A proline on a loop just past a helix marks this binding site, offering a small nonpolar surface amid charged side chains. The target is UPF0235 protein KDK74_05485 from Opitutaceae, or possibly one domain of it, and the binder is an antibody Fv. The structures and binding changes described here are a computational model's predictions, not observations.

Target sequence: MNSCLITIKAVPNAARSEIIGWMGDVLKVRLKAPPVDGKANAELCRFLAATLGLPKSAVTLATGGSSREKRVRIEDLTLDEVHRQITRP

Starting antibody: VH: EVQLQESGPGLVKPSETLSLTCTVSGFPLSRYWISWVRQPPGKGLEWLGVMLSSGKTDYNSVFKSRLTISKDNSKNQVSLKLSSVTAADTAVYYCARTDLSIRAFDYWGQGTLVTVSS VL: DIVLTQSPDSLAVSLGERATINCRASESSSDFLRNTLHWFQQKPGQPPKLLIYRASTRQSGIPDRFSGSGSRTDFTLTISSLQAEDVAVYYCHQYYLSSTTFGGGTKVEIK

Co-folded model of the target and the binder:
């Protein structure tokens, strides 16, 4: 079905998880989780699923587990739909 | 025409496994998600879990240890198994379709009452 | 997890008058809650029926006396002129992670 990959620039250890904004097709986010033991990765996927109104399984980390720049797979949304739904908080 | 129909035993003994099947028609399971939702008599709606078009599943954490949802695309069926049932699992069980363009349960089955009793 | 709180629990309205049902979410940004907040009607002995999706868009076949509004954490379903066939329980619903939730329901009756 219409899935997409999005590139995420993540800033861990924030007071709350929030969208910073788009830089081209790169989505910048703050995460309220530490960058250890996959906690930031889990929070990223949880936060994006919540933001897009998707079940947890629909958002998975594709690459960049130990990096601040990550690729996330979003099931059943196109990149254009993701952009439209994450326009600004 | 879009239709969903739940089927399975209406009576299940405590500690056994509740098994239900949702048979769908009028749409492909490859394009839609199917959720199971239940409603205890006189109470509100309670989401159990979802079968994604990809075959991945996601479960309400309250039920995760007892719940299995599976899909047979060739039979247009999504199945529910809930193990170790008690009287608290007595409810009307619905399957519902999610249209991903609107992300809402746009069609529901008629529901089937399952009573857990010895 | 998001908790959806509906008010009132029950509502009695005269035929032809306006009914107003509120749904409050325990947390969230207004942007993604609008996109995932839906309203359902359930008549006795029937499954729920989708009325309004994404806070304000009517489903096909739903009369225009039903409307939805709201943002952030506060959402409203309005029936502008109550008809006899509108006697039902109304639920708000948030599609959210593995804990998608329904409000507790609002029973609408004729006064």
């Amino acid at each position: 079905m219409n899935s997409c990959l999005i590139t995420i620039k993540a800033v861990p250890n924030a007071a709350r998880s929030e969208i910073i904004g788009w830089m081209g097709d790169v989505l910048k986010v703050r995460l309220k989780a530490p960058p250890v033991d996959g906690k930031a990765n889990a929070e990223l996927c949880r936060f994006l699923a919540a933001t897009l109104g998707l079940p947890k399984s629909a958002v998975t980390l594709a690459t960049g587990g130990s990096s601040r720049e990550k690729r996330v797979r979003i099931e059943d949304l196109t990149l254009d739909e993701v952009h439209r739904q994450i326009t600004r908080p | 025409e879009v239709q969903l129909q739940e089927s399975g035993p209406g009576l299940v003994k405590p500690s056994e496994t509740l098994s239900l099947t949702c048979t769908v028609s009028g749409f492909p399971l490859s394009r839609y998600w199917i959720s199971w939702v239940r409603q205890p008599p006189g109470k509100g709606l309670e989401w159990l879990g979802v079968m994604l078009s990809s075959g991945k599943t996601d479960y309400n954490s309250v039920f995760k240890s007892r719940l299995t949802i599976s899909k047979d695309n060739s039979k247009n069926q999504v199945s529910l198994k809930l193990s170790s049932v008690t009287a608290a699992d007595t409810a009307v069980y619905y399957c519902a379709r999610t249209d991903l363009s609107i992300r809402a349960f746009d069609y529901w089955g008629q529901g089937t009452l399952v009573t857990v009793s010895s | 997890d998001i908790v959806l709180t509906q008010s009132p629990d029950s509502l009695a309205v005269s035929l032809g008058e306006r009914a107003t049902i509120n749904c409050r979410a325990s947390e969230s940004s207004s942007d993604f809650l609008r996109n995932t907040l839906h309203w359902f009607q359930q008549k006795p002995g029937q499954p729920p029926k989708l009325l309004i999706y994404r806070a304000s868009t009517r489903q096909s076949g739903i009369p225009d006396r039903f409307s939805g509004s709201g943002s952030r954490t506060d959402f409203t379903l309005t029936i502008s002129s109550l008809q006899a066939e509108d006697v039902a329980v109304y639920y708000c619903h948030q599609y959210y992670l593995s804990s998608t939730t329904f409000g507790g329901g609002t029973k609408v009756e004729i006064k």

Numbering is sequential along each chain. Antibody residues are marked heavy or light, and all others belong to the target. At the start, heavy Trp33 lies against Leu54 and Pro55 and hydrogen bonds to Asp76, while the light chain's CDR-L3 meets the helix bearing Arg46, Ala49 and Ala50. Each candidate is built on and compared with the reference, the best design so far.

As far as predicted binding goes, heavy Leu100→Trp is detrimental. The leucine, in CDR-H3, rests against Asp76. The bulkier indole may not fit there, but the candidate's pose is too uncertain to say which contacts change. The starting design remains the reference.

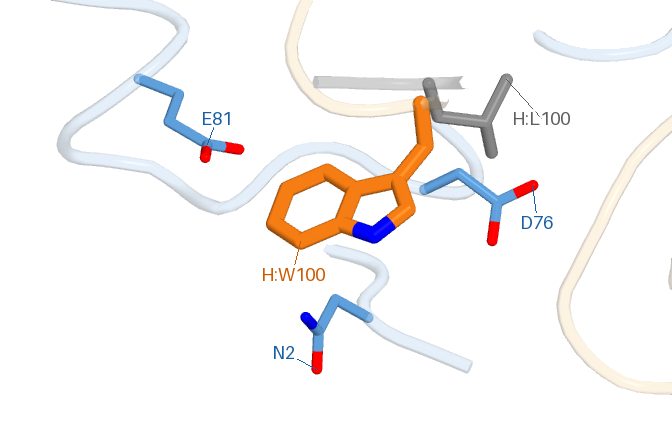
Heavy Leu100→Trp near target Asn2, Asp76 and Glu81, with the old side chain gray, the new one orange and target residues blue. Only one of the repeated predictions is pictured each time, with dashes for its possible hydrogen bonds; only those that persist from model to model count as bonds in the text.

With heavy Ser53→Ala + light Tyr95→Arg, predicted binding rises. In CDR-H2, alanine gives up the serine's side-chain hydrogen bond to Asp76, but its backbone bonds to that residue, as does the backbone of heavy Ser54. In CDR-L3, the tyrosine's packing on Pro55 gives way to an arginine that only grazes Gly53 and Pro55. Heavy Val50 loses contact with Pro55, and heavy Asp58 with target Lys56. Backbone bonding may suit Asp76, although neither mutation can be credited separately. Both enter the reference.

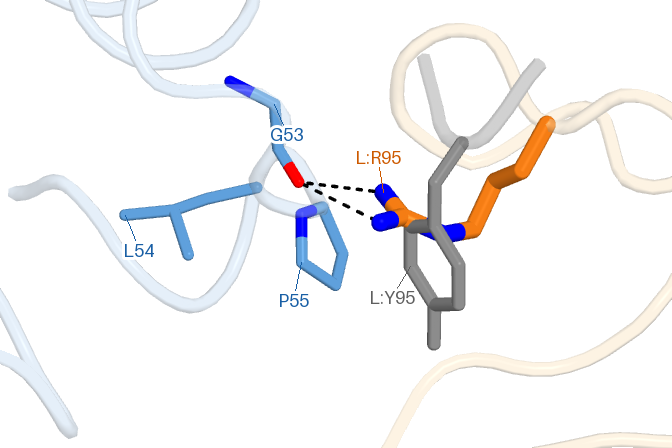
Light Tyr95→Arg with target Gly53, Leu54 and Pro55.

For light Asp31→Ser + light Ser98→Asp, the model predicts impaired binding. Position 31, in CDR-L1, loses its faint contact with Phe47 and Thr51. Position 98, in CDR-L3, goes from brushing Pro55 and target Lys56 to forming a salt bridge with the lysine. An attractive charge pair is evidently not enough to carry the candidate, and it is set aside.

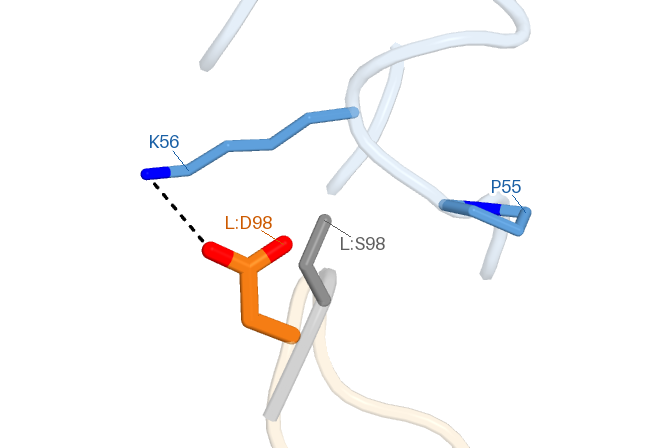
Light Ser98→Asp with target Pro55 and Lys56.

Heavy Ser101→Gly + light Asp31→Ser weakens predicted affinity. Neither serine nor glycine at this CDR-H3 position holds a steady contact. Light Ser31 still skims Thr51 but no longer Phe47, and light Phe32 picks up Ile86. These small shifts explain little, though suspicion falls on the mutation shared with the previous candidate.

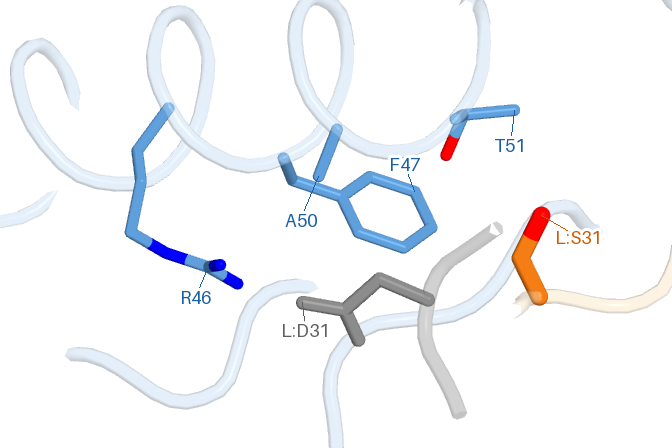
Light Asp31→Ser with target Arg46, Phe47, Ala50 and Thr51.

The computed consequence of heavy Ser30→Val + heavy Ala53→Asn is a loss in binding. In CDR-H1, position 30 loses a backbone-to-backbone hydrogen bond with Met1. The asparagine keeps the backbone bond to Asp76 and adds packing against it, while light Arg54 ends up near the like-charged Arg88. The lost bond or the repulsion could outweigh the extra packing. The reference stands.

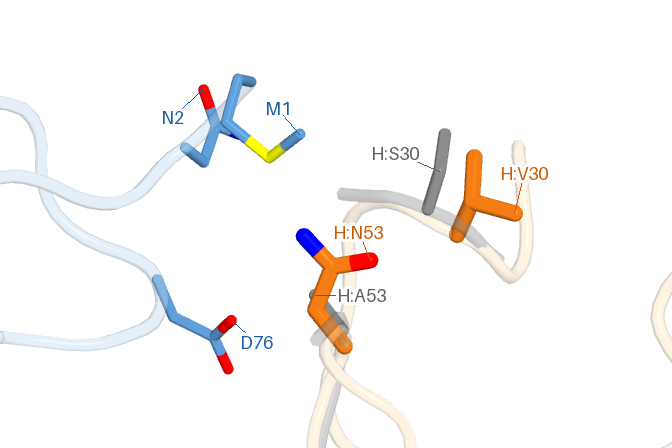
Heavy Ser30→Val + heavy Ala53→Asn with target Met1, Asn2 and Asp76.

On its own, light Ser98→Asp is neutral for predicted binding and is not adopted. Where serine made only passing contact, aspartate lies against target Lys56 and hydrogen bonds to its backbone. Heavy Leu100 gains Leu77, but CDR-H2 loses contacts with Ser57 and Ala58, so the changes may cancel. This points to light Asp31→Ser as the likelier liability in their earlier pairing.

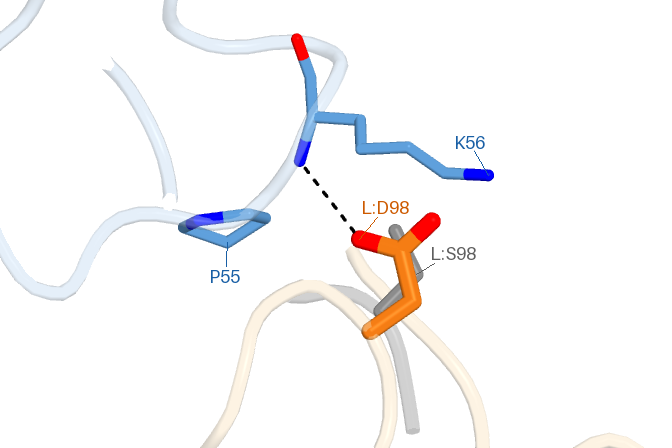
Light Ser98→Asp beside target Pro55 and Lys56.

Light Phe32→Asp + light Ser98→Asp takes predicted binding above the reference. In CDR-L1, the phenylalanine's packing on Ala50 disappears, and its replacement has no steady contact. Light Asp98 again engages target Lys56. Heavy Leu100 reaches Leu77 and makes a backbone hydrogen bond to Gln85, and heavy Arg103 bonds to the backbone of Thr51, while CDR-H2 sheds some packing. Because light Ser98→Asp alone was neutral, removing the ring probably matters, perhaps by letting CDR-H3 settle differently, though the gain may need both mutations. Both are carried forward.

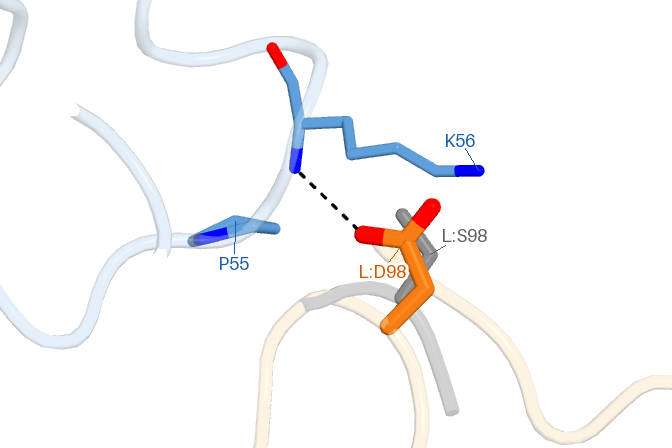
Light Ser98→Asp, one of the two mutations, with target Pro55 and Lys56.

The model gives improved binding for heavy Asp58→Leu. Old and new side chains in CDR-H2 both merely brush Pro55, so the contacts do not explain the gain. One possibility is that leucine is easier to shield from water beside a proline than a carboxylate that has lost its hydrogen-bond partners. The leucine joins the reference.

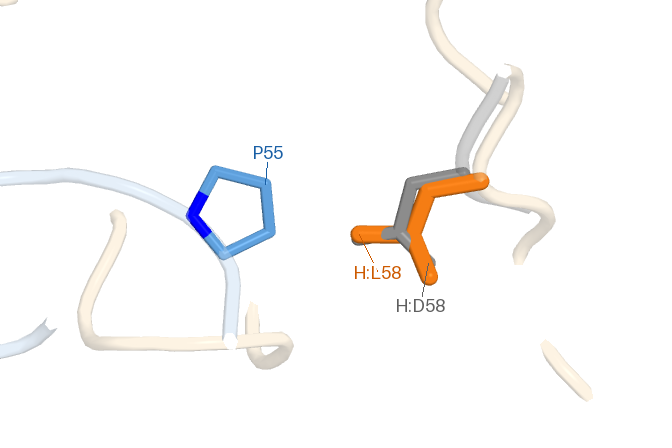
Heavy Asp58→Leu with target Pro55.

Applied to this reference, heavy Ser101→Gly + light Asp31→Ser leaves predicted affinity about as it is. Heavy position 101 grazes Gln85 with either residue. Light Asp31 by now forms a salt bridge with Arg46, which serine cannot keep. The same pair was harmful earlier, so its effect appears to depend on the surrounding design. It is not kept.

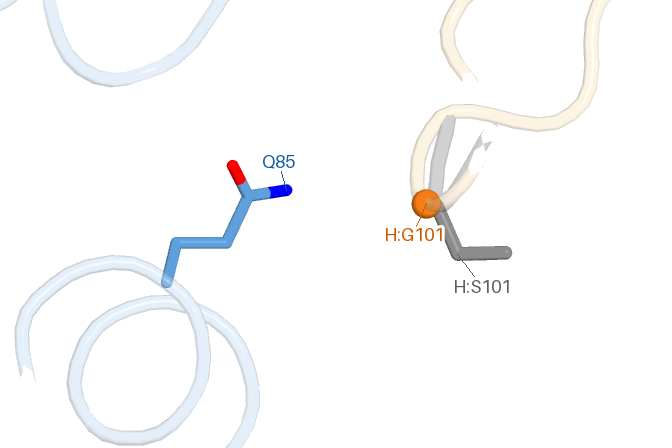
Heavy Ser101→Gly with target Gln85.

Light Ser29→Ile brings a loss in computed binding. This CDR-L1 position has no steady target contact before or after. However, light Asp31 now lies on Phe47 and Ala50, and the hydrogen bond from heavy Arg103 moves from the backbone of Thr51 to that of Leu52. The branched side chain may act indirectly, by reshaping the loop. The serine stays.

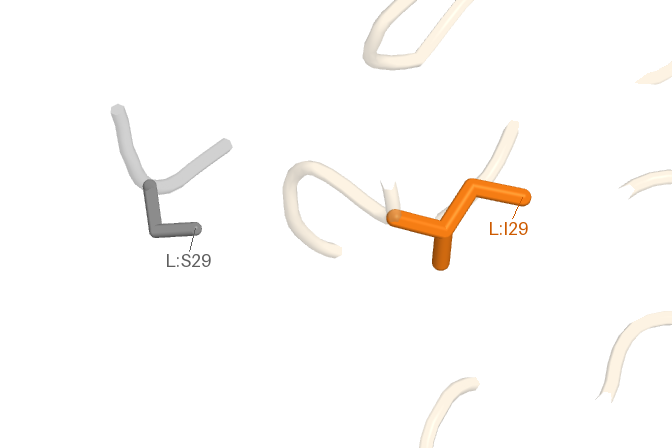
Light Ser29→Ile, with the old binder laid onto the new pose and no target residue close enough to be drawn.

In terms of predicted binding, light Asp31→Ser alone is neutral. The salt bridge to Arg46 disappears and nothing replaces it. An exposed ion pair often earns little more than it costs in lost hydration, which may be the case in this reference. The aspartate remains.

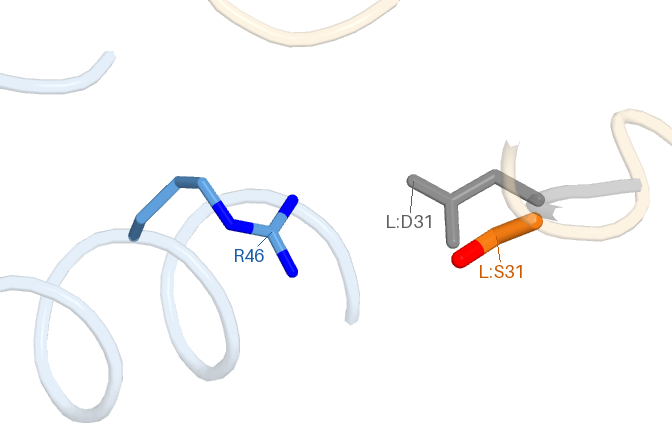
Light Asp31→Ser with target Arg46.

With heavy Leu52→Ile, predicted binding is flat. Both isomers sit in CDR-H2 at the fringe of Pro55 and Asp76. Glu75 gains a hydrogen bond from heavy Ser54 and a salt bridge from heavy Lys56, to no apparent benefit. The position seems to tolerate either branching pattern, and the reference is unchanged.

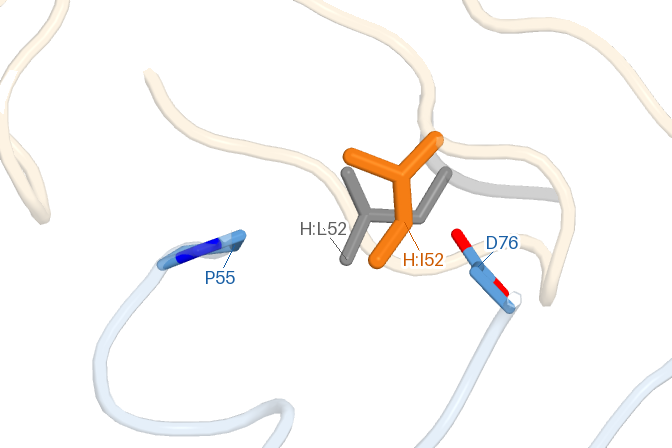
Heavy Leu52→Ile with target Pro55 and Asp76.

For heavy Ser101→Gly alone, the model returns essentially unaltered binding. Glycine skims Gln85 just as serine does, suggesting that the hydroxyl contributes little. The serine is retained.

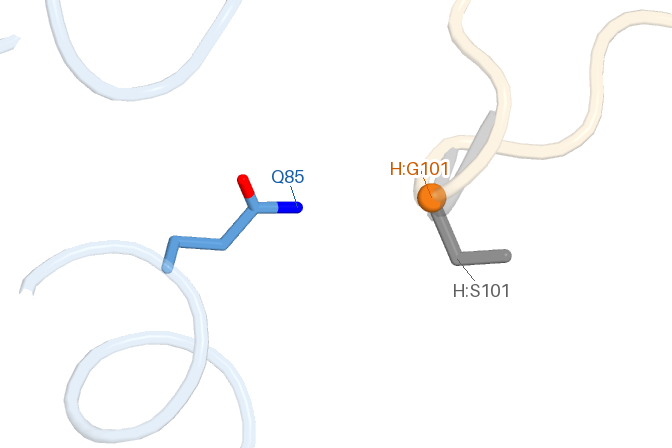
Heavy Ser101→Gly beside target Gln85.

Heavy Arg103→Lys + light Tyr96→Phe leaves predicted affinity roughly where it was. In CDR-H3, lysine keeps the contact with Gly53 and the hydrogen bond to Gln85, but bonds to the backbone of Leu52 instead of Thr51 and no longer packs on Leu52. In CDR-L3, phenylalanine still covers Ala50 but lacks the hydroxyl that bonded to Arg46. Heavy Lys56 gains a salt bridge with Glu75. A positive hydrogen-bond donor and an aromatic ring appear to preserve the essentials. Neither mutation is adopted.

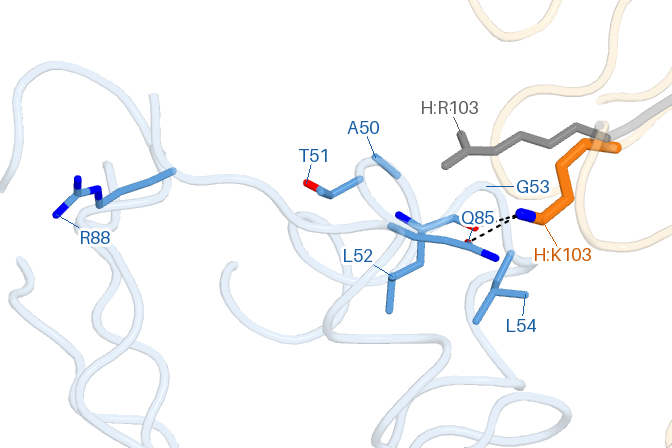
Heavy Arg103→Lys with target Thr51, Leu52, Gly53 and Gln85 among the residues drawn.

The predicted result of heavy Lys56→Val + light Tyr96→Glu is a large loss in binding. Valine gives up the lysine's slight contact with Ser57 and Glu75. Glutamate loses both the hydrogen bond to Arg46 and the packing on Ala50, and heavy Arg103 lets go of Thr51. Since phenylalanine was tolerated at light position 96, the missing ring is a plausible cause, although the valine may share the blame. The candidate is dropped.

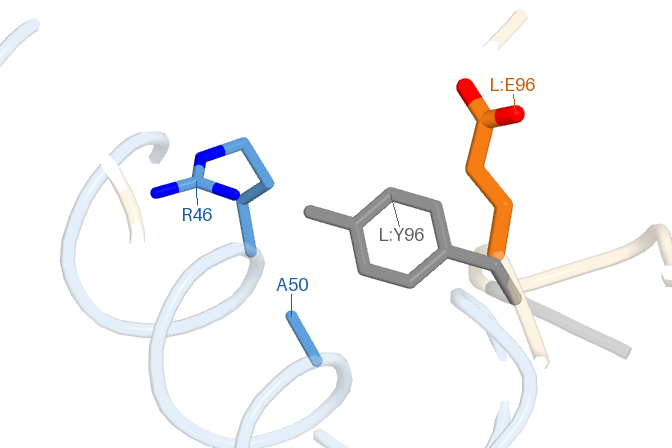
Light Tyr96→Glu with target Arg46 and Ala50.

For predicted binding, heavy Ser54→Asn + light Leu97→Glu is strongly detrimental. The asparagine keeps the backbone hydrogen bond to Asp76 and adds packing on it and Met1. In CDR-L3, glutamate forms a salt bridge with Arg46 and still touches target Lys56, but abandons Ala49 and Ala50, which leucine covered. A charge is probably a poor substitute for nonpolar contact with these methyl groups, though neither mutation is tested alone. The reference holds.

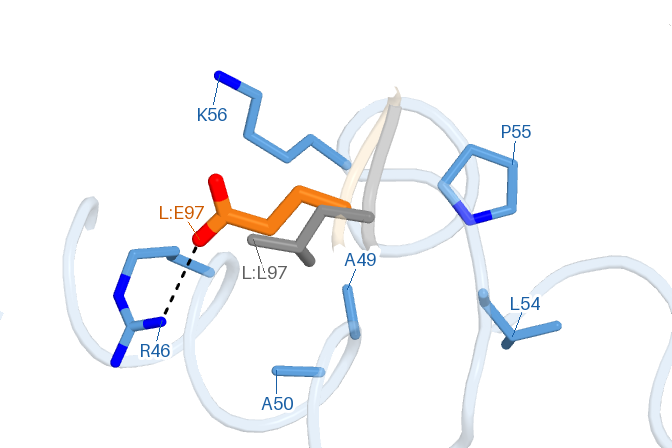
Light Leu97→Glu with target Arg46, Ala49, Ala50 and Lys56 among the residues drawn.

With heavy Lys56→Asn + light Arg54→Ala, modelled binding stays level, and the pair is not kept. Asparagine loses the marginal contact with Ser57 and Glu75, and light position 54, in CDR-L2, has no steady contact either way. The heavy-chain lysine thus looks dispensable, which adds weight to light Tyr96→Glu as the source of the earlier large loss.

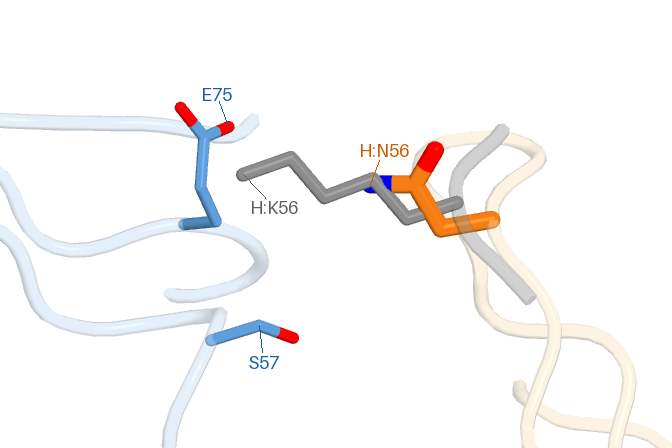
Heavy Lys56→Asn with target Ser57 and Glu75.

The best design overall carries heavy Ser53→Ala + heavy Asp58→Leu + light Phe32→Asp + light Tyr95→Arg + light Ser98→Asp. It is predicted to bind far better than the starting antibody, and its interface is modelled with confidence.

Final antibody: VH: EVQLQESGPGLVKPSETLSLTCTVSGFPLSRYWISWVRQPPGKGLEWLGVMLASGKTLYNSVFKSRLTISKDNSKNQVSLKLSSVTAADTAVYYCARTDLSIRAFDYWGQGTLVTVSS VL: DIVLTQSPDSLAVSLGERATINCRASESSSDDLRNTLHWFQQKPGQPPKLLIYRASTRQSGIPDRFSGSGSRTDFTLTISSLQAEDVAVYYCHQRYLDSTTFGGGTKVEIK

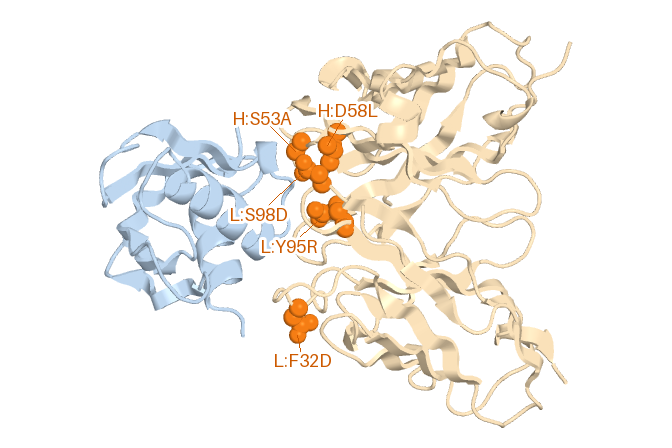
The whole final complex, with the target pale blue, the antibody pale orange and side chains that differ from the start as orange spheres.

On this target, the predictions favor nonpolar cover for the helix and the proline loop: an aromatic ring at light 96 over Ala50, leucine at light 97 over Ala49 and Ala50, and leucine rather than aspartate at heavy 58 near Pro55. Heavy Trp33, never varied, lies on Leu54 and Pro55. Asp76 is held by that tryptophan, by the backbone of small residues at heavy 53 and 54, and by heavy Leu100. Exposed target backbone from Thr51 to Lys56 is met by polar groups: arginine or lysine at heavy 103, which also reaches Gln85, arginine at light 95 and aspartate at light 98. Alongside that aspartate, light 32 does better as aspartate than as phenylalanine.

The predictions discourage tryptophan at heavy 100, isoleucine at light 29 and, judging from paired mutations, glutamate at light 96 or 97. Salt bridges to Arg46, Glu75 or target Lys56 bring little computed benefit here and are not worth the sacrifice of nonpolar packing on the helix.